Target, the arginine repressor from Lapidilactobacillus: MKKKERQVILQKIIQEHLVHTQEELQAYLHEYGVRTTQATLSRDLRELKITKMRDEYGKSRYLKLSTETTGDAQARLFSALKTVTKSIDTVEFLVIIHTSPSYGNFLAAALDDLRDTPPTDILGTIAGHDTVVAFCKDIAQAETLSDYLKDHLRLL

Starting design, a 65-residue minibinder: SRDAEEERELARRMQRVIERLKALFLENNEDDEEWDEELDELPEELMEILEELQEVEERMARRNR

The predicted pose of the binder on its target:
């Protein structure tokens, strides 16, 4: 099944069902004959701007964020950084960002929106519960990215 | 010390994992099952290493008080 077809099904599932876990999401996909890994699913969710958010009862569920243009992506990233960032550190060719709990994928999605925009030239991101790791091509690019992110936080 | 040796071992392990992850991102071979499996496993391993490093660093900081 092609990536675009898989992503259409994924969006349909999120719109039609209350999905609380990635296991549930994979089960729904399986009903459509779609088998995918957790890594592929995570990348699809980020591209579609679908993230896991807590409701008023403390249960997490998948929700699609509003679609924005590339120009608005910088504003969204900096708003997210100010809201959820605990620290930004550089290790080798990585930029490591610690976030408020449950906001790792949220911040990673905002970073992915700027992947092809200088100076952020990011190879890829991975996210945990409260951590985002951005991979850069070399140490110099990681330092550039870190400075860029920190400059927009300096007034905090 | 034992904490310092643990930190060095974690750093060496992290270096191997991050180099492999970088190579996987550059290959970008989404239809390959082995590629996809590594991108499922290595991020979890990296997150474990980072958590363990934070714990070691916190222990070392408390010991120096």
């Amino acid at each position: 099944m092609k990536k675009k077809e898989r992503q259409v099904i994924l969006q349909k599932i999120i719109q039609e069902h209350l999905v609380h876990t990635q296991e549930e999401l994979q089960a729904y996909l399986h009903e459509y004959g779609v088998r995918t890994t957790q890594a592929t699913l995570s990348r699809d969710l980020r591209e579609l701007k679908i993230t896991k958010m807590r409701d008023e009862y403390g249960k997490s569920r998948y929700l699609k964020l509003s679609t924005e243009t590339t120009g608005d992506a910088q504003a969204r990233l900096f708003s997210a950084l100010k809201t959820v960032t605990k620290s930004i550190d550089t290790v080798e060719f990585l930029v490591i960002i610690h976030t408020s709990p449950s906001y790792g994928n949220f911040l990673a999605a905002a970073l992915d929106d700027l992947r092809d925009t200088p100076p952020t030239d990011i190879l890829g991101t991975i996210a945990g519960h409260d951590t985002v790791v951005a991979f850069c091509k070399d140490i110099a690019q990681a330092e550039t990215l870190s400075d860029y992110l920190k400059d927009h936080l300096r007034l905090l | 010390s034992r904490d310092a040796e643990e930190e060095r071992e974690l750093a060496r392990r992290m270096q191997r994992v991050i180099e492999r992850l970088k190579a996987l991102f550059l290959e970008n071979n989404e239809d390959d099952e082995e590629w996809d499996e590594e991108l499922d496993e290595l991020p979890e391993e990296l997150m474990e290493i980072l958590e363990e490093l934070q714990e070691v660093e916190e222990r070392m900081a408390r010991r120096n008080r």

The site centred on a largely hydrophobic surface of target strands and loops, spanning Glu92 to Ile96 and Leu123 to Lys137. Beside it lay a more polar, helical region that included target Lys3, Ala39, Thr40 and Arg43. The binder met the site with two helices and the loop between them. All structures and binding outcomes described here came from computation, not from experiment.

In round 1, Leu46 to Met in the binder's second helix was predicted to be very harmful. Leucine had rested against target Val133, whereas the methionine variant could not be placed reliably on the target. The starting sequence remained the working design.

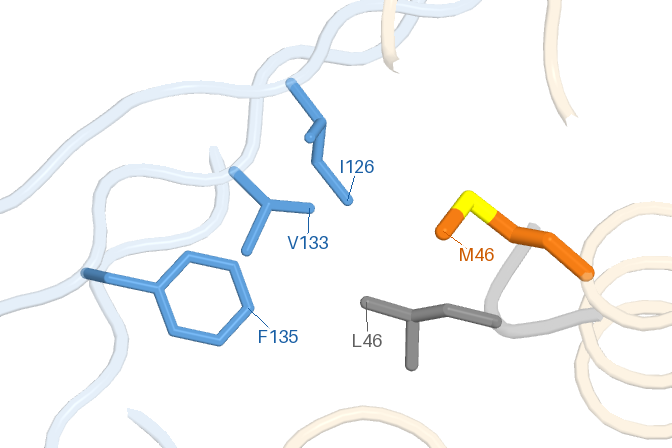
Leu46 to Met, overlaid on the earlier pose near target Ile126, Val133 and Phe135, with the old side chain gray, the new one orange and target residues blue. Throughout, dashed lines are the polar contacts of just the one model drawn; the description keeps to bonds found in a majority of the models.

Round 2 changed Glu5 to Arg in the first helix, an edit predicted to be harmless. Neither residue engaged the target consistently, which probably explained why reversing the charge mattered little. A contact between binder Met47 and target Ile126 also lapsed, and the edit was not kept.

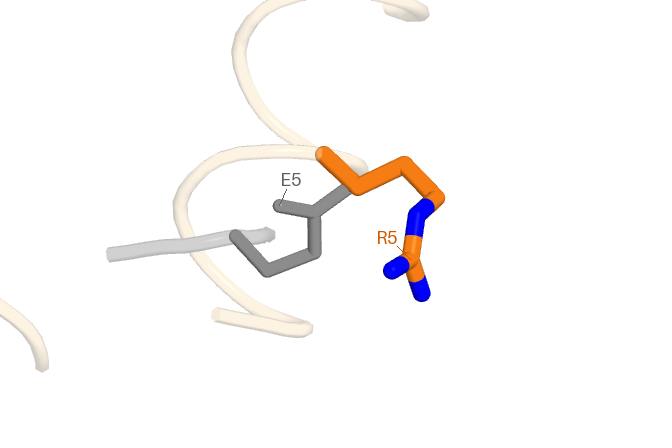
Glu5 to Arg, with no target residue close enough to be drawn.

Round 3 combined Ile18 to Gly with Leu46 to Met, and the pair was expected to help. Isoleucine, in the first helix, had lain against target Glu92, Phe93 and Leu94, while glycine only grazed Phe93 and Phe135. Position 46 exchanged target Val133 for Ile126. Because Met46 had fared badly alone, removing bulk at 18 may have let the helices settle in a way that accommodated it. Gly18 was not tested alone, and both edits entered the working design.

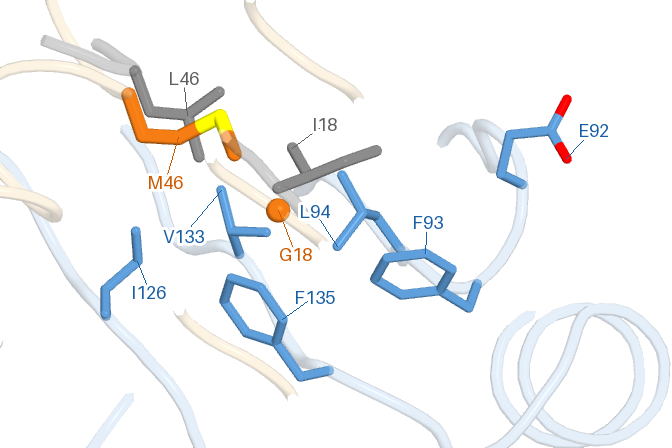
Ile18 to Gly and Leu46 to Met, with target Glu92, Phe93, Leu94, Ile126, Val133 and Phe135.

Leu50 to Ile, in round 4, was expected neither to help nor to hurt. Both isomers reached target Ile96 from the second helix, suggesting that either shape suited this hydrophobic contact. Binder Met14 gained a contact with target Leu94 to no evident benefit, and Leu50 stayed.

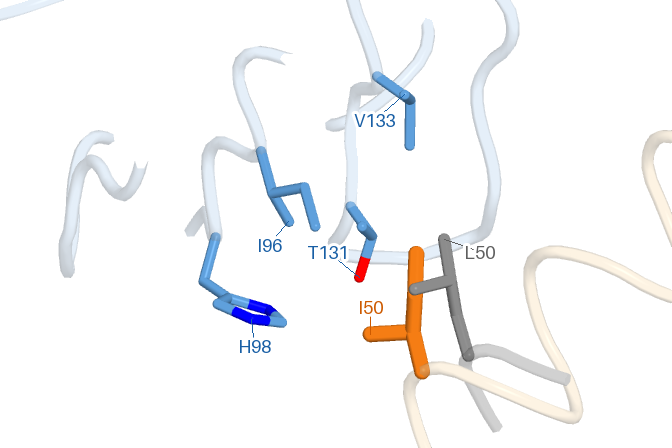
Leu50 to Ile, with target Ile96, His98, Thr131 and Val133.

In round 5, Gln15 to Leu in the first helix was predicted to be helpful. Glutamine had only brushed target Glu92 and Phe93, whereas leucine settled against Glu92, plausibly along the nonpolar part of that residue. The edit was carried forward, although binder Asp40 lost its hydrogen bond to the backbone of target Ala39.

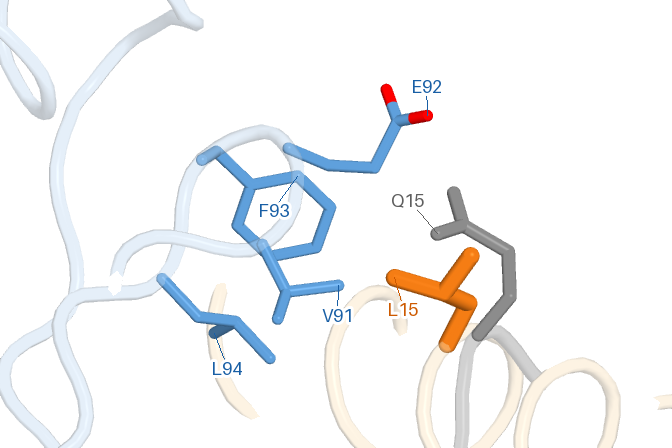
Gln15 to Leu, with target Val91, Glu92, Phe93 and Leu94.

Round 6 tested Glu19 to Ala, which was predicted to be harmless. Glutamate had leaned on target Phe93 from the first helix, and the shorter alanine scarcely reached it. That contact apparently contributed little, and the working design retained Glu19.

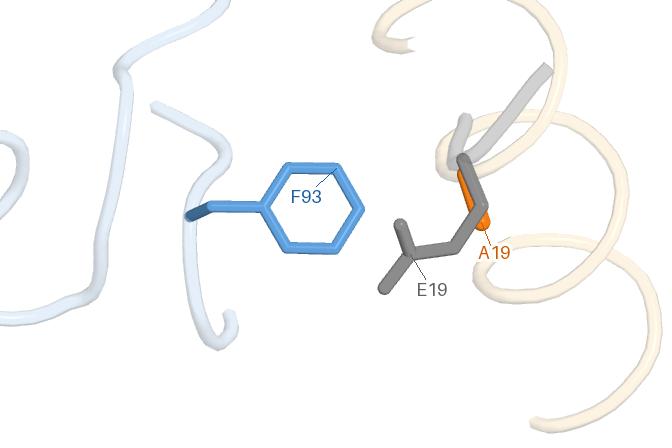
Glu19 to Ala, with target Phe93.

For Gln54 to Asn, in round 7, the prediction was essentially no change. Glutamine, late in the second helix, had made only a glancing contact with target His98, and the shorter amide made no lasting one. The position seemed peripheral, and the edit was set aside.

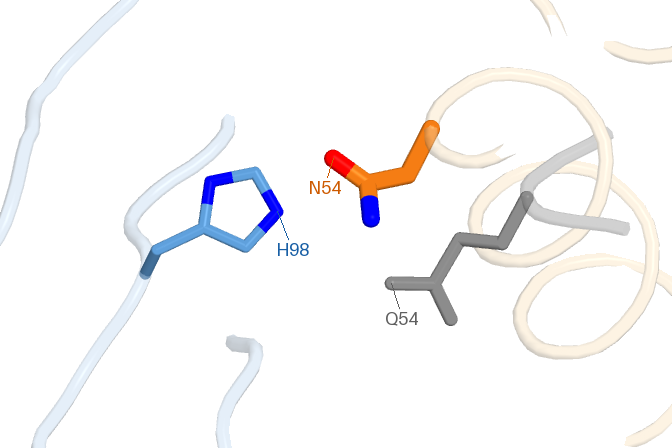
Gln54 to Asn, with target His98.

Round 8 replaced Leu15 with Ser, an edit expected to hurt. The close contact with target Glu92 dwindled to a light touch. Both polar residues tried here, glutamine and serine, had fared worse than leucine, suggesting a preference for nonpolar bulk. Leu15 was kept.

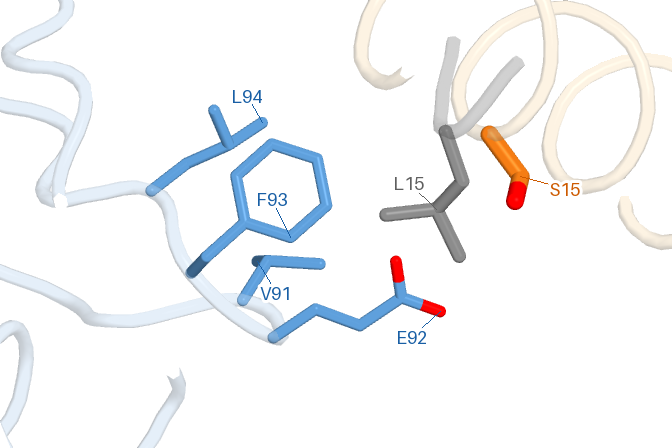
Leu15 to Ser, with target Val91, Glu92, Phe93 and Leu94.

In round 9, Phe25 to Leu together with Glu30 to Asp was expected to hurt considerably. Phenylalanine, in the first helix, had spanned target Leu123, Gly124 and Phe135, and leucine no longer reached Leu123. In the binder's loop, aspartate formed a salt bridge with target Lys3, which glutamate had only skimmed in the working design. Loss of the broad aromatic ring was the likelier cause, but the edits were not separated, and neither was adopted.

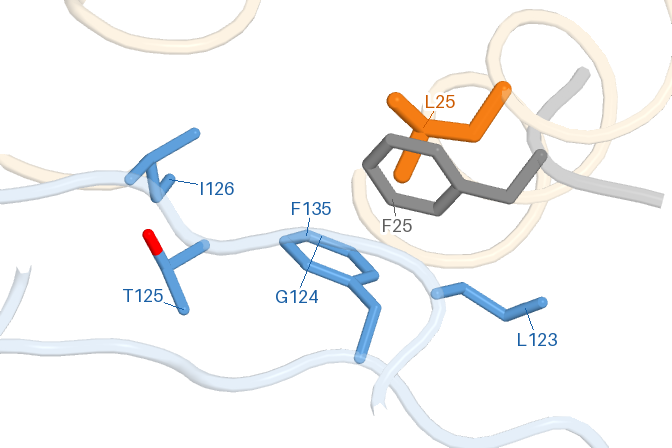
Phe25 to Leu, with target Leu123, Gly124, Thr125, Ile126 and Phe135.

Round 10 introduced Met47 to Gly, which was predicted to be highly harmful. Methionine had stretched from the second helix across target Ile126, Ala127, Gly128 and Thr131, and glycine held none of these contacts. The edit probably left that patch uncovered and may also have loosened the helix, so Met47 remained.

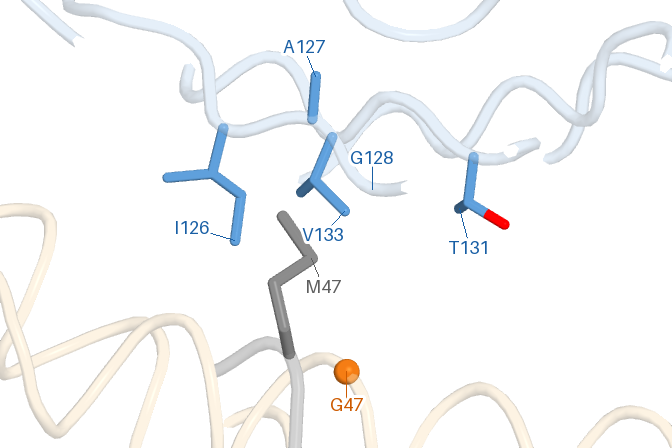
Met47 to Gly, with target Ile126, Ala127, Gly128, Thr131 and Val133.

Leu21 to Phe, in round 11, was expected to hurt badly. Leucine had met target Phe135 from the first helix, but the variant yielded no dependable bound arrangement. The larger, rigid ring may not have fitted the available space, and the edit was dropped.

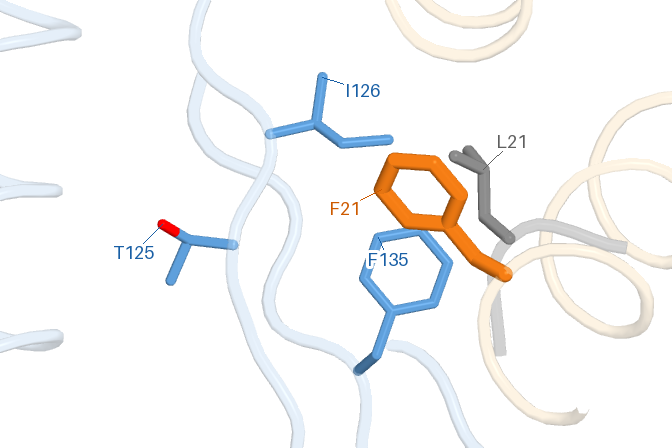
Leu21 to Phe, with target Thr125, Ile126 and Phe135.

In round 12, Asp40 to Ala in the binder's second helix was predicted to be harmless. Aspartate had formed a hydrogen bond with target Thr40 and a salt bridge with target Arg43, and alanine lost both. Such bonds often add little when exposed to water, which may have applied here. The working design was unchanged.

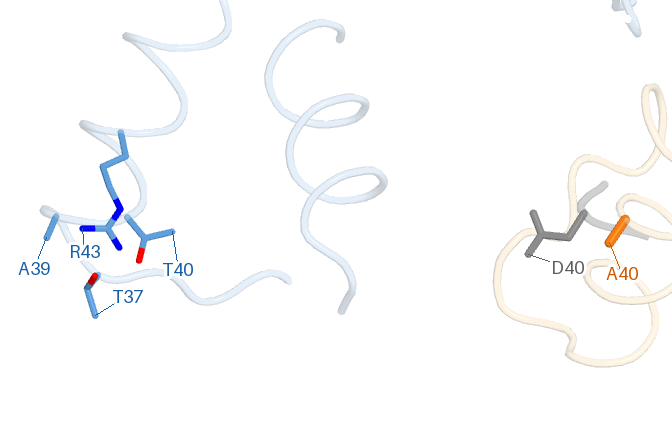
Asp40 to Ala, with target Thr37, Ala39, Thr40 and Arg43.

Round 13 made the edit Leu21 to Arg, and it was predicted to be very harmful. In place of the leucine contact with target Phe135, the modelled complex as a whole became uncertain. Taken with the phenylalanine result, this suggested a snug hydrophobic space unsuited to extra bulk or charge. Leu21 stayed.

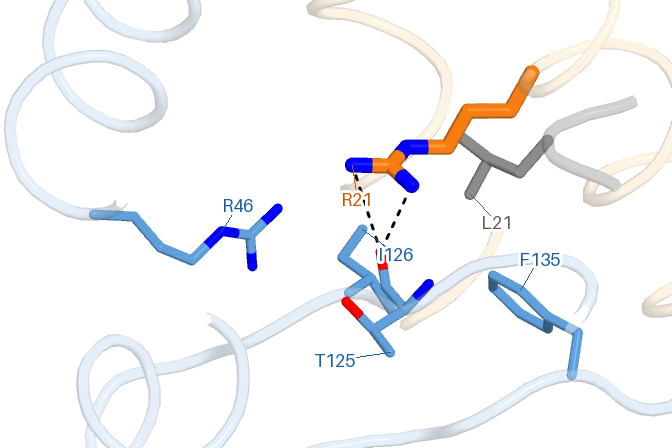
Leu21 to Arg, with target Arg46, Thr125, Ile126 and Phe135.

Gly18 to Leu, in round 14, was expected to hurt greatly and was not kept. Glycine had sat just within reach of target Phe93 and Phe135, and with leucine no convincing binding mode emerged. This echoed round 1, where Ile18 had accompanied Met46. A bulky residue at 18 thus appeared incompatible with Met46, although isoleucine had been tolerated alongside Leu46.

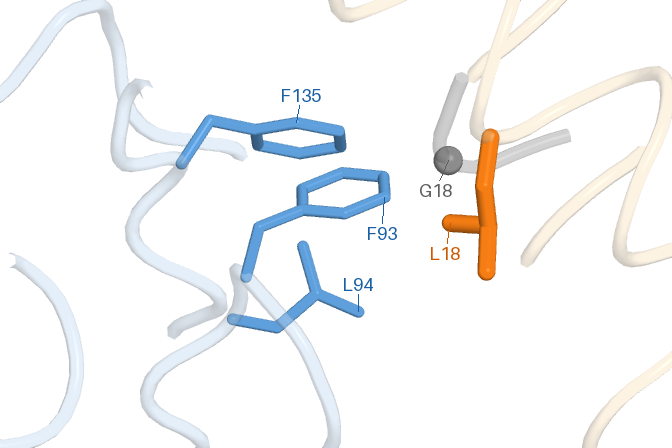
Gly18 to Leu, with target Phe93, Leu94 and Phe135.

Round 15 exchanged Leu26 for Phe, an edit predicted to be strongly harmful. Leucine, near the end of the first helix, had rested against target Leu123, whereas the variant's position on the target was unresolved. Crowding by the ring was possible, but no contacts were available to confirm it. Leu26 was retained.

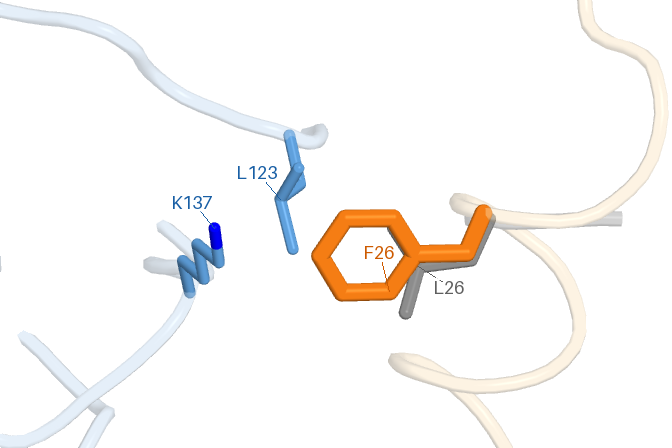
Leu26 to Phe, overlaid on the earlier pose, with target Leu123 and Lys137.

In round 16, Pro43 to Thr in the binder's second helix was expected to help. Both residues lay against target Ile126, but the variant added contacts between binder Phe25 and that isoleucine, and between binder Glu30 and target Lys3. Proline lacks the backbone hydrogen that helices use for bonding, so replacing it may have relaxed the helix and improved the overall fit. Thr43 joined the working design.

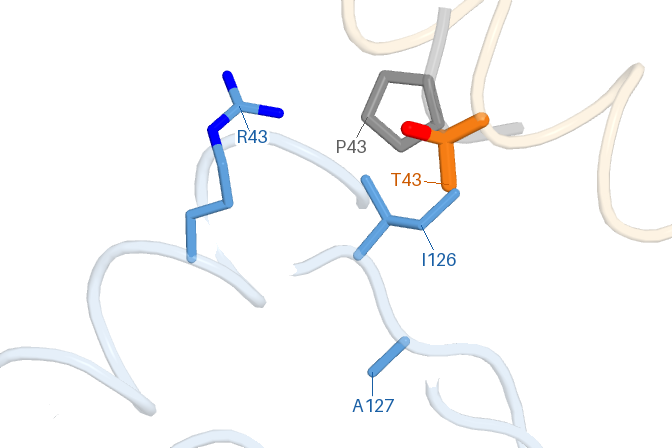
Pro43 to Thr, with target Arg43, Ile126 and Ala127.

Round 17 examined Met47 to Phe, which was predicted to be harmless. The ring covered the same target residues as methionine and extended to Val133, while binder Leu50 lost touch with target Ile96. Set against the glycine result, this implied that hydrophobic bulk mattered more than exact shape. Met47 was left in place.

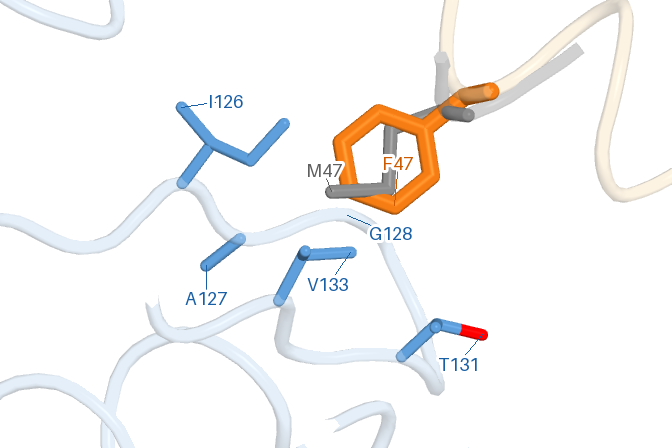
Met47 to Phe, with target Ile126, Ala127, Gly128, Thr131 and Val133.

Asp40 to Tyr, in round 18, was expected to make no real difference. Tyrosine kept aspartate's contact with target Ala39 and gave up the salt bridge with target Arg43, instead touching and hydrogen-bonding to target Gln38. As with alanine, the position seemed tolerant, and the edit was not adopted.

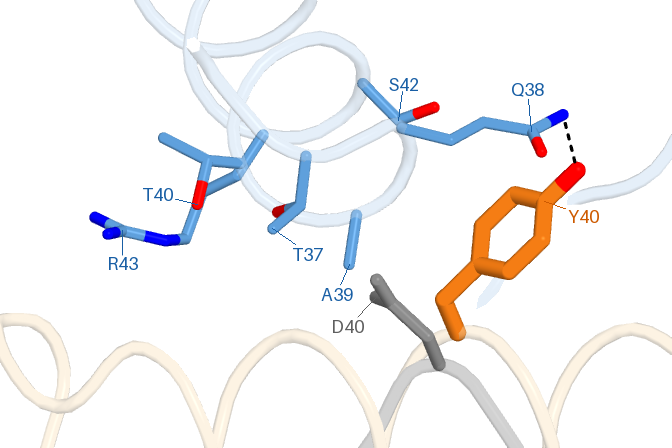
Asp40 to Tyr, with target Thr37, Gln38, Ala39, Thr40, Ser42 and Arg43.

The best design overall was the one from round 16: SRDAEEERELARRMLRVGERLKALFLENNEDDEEWDEELDELTEEMMEILEELQEVEERMARRNR

It carried Gln15 to Leu, Ile18 to Gly, Pro43 to Thr and Leu46 to Met. Its predicted binding was far better than that of the starting design, and its interface was modelled with confidence.

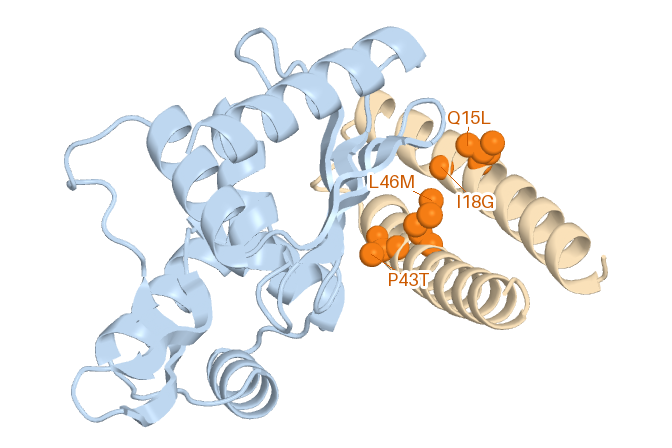
The final complex, with the target pale blue, the binder pale orange and side chains that differed from the start as orange spheres.

Overall, the predictions favored closely fitted hydrophobic coverage of target Leu123, Ile126 and Phe135. On the binder's first helix, this meant leucine at 21 and 26, probably an aromatic ring at 25, and leucine at 15 against target Glu92. On the second, it meant methionine or phenylalanine at 47, threonine over proline at 43, and leucine or isoleucine at 50 against target Ile96. Methionine at 46 was favored only in combination with glycine at 18. Binder positions 5, 19, 40 and 54 tolerated the edits tried, and the polar bonds of Asp40 appeared dispensable. The predictions argued against phenylalanine or arginine at 21, phenylalanine at 26, bulk at 18 alongside Met46, a polar residue at 15, and removal of the side chain at 47.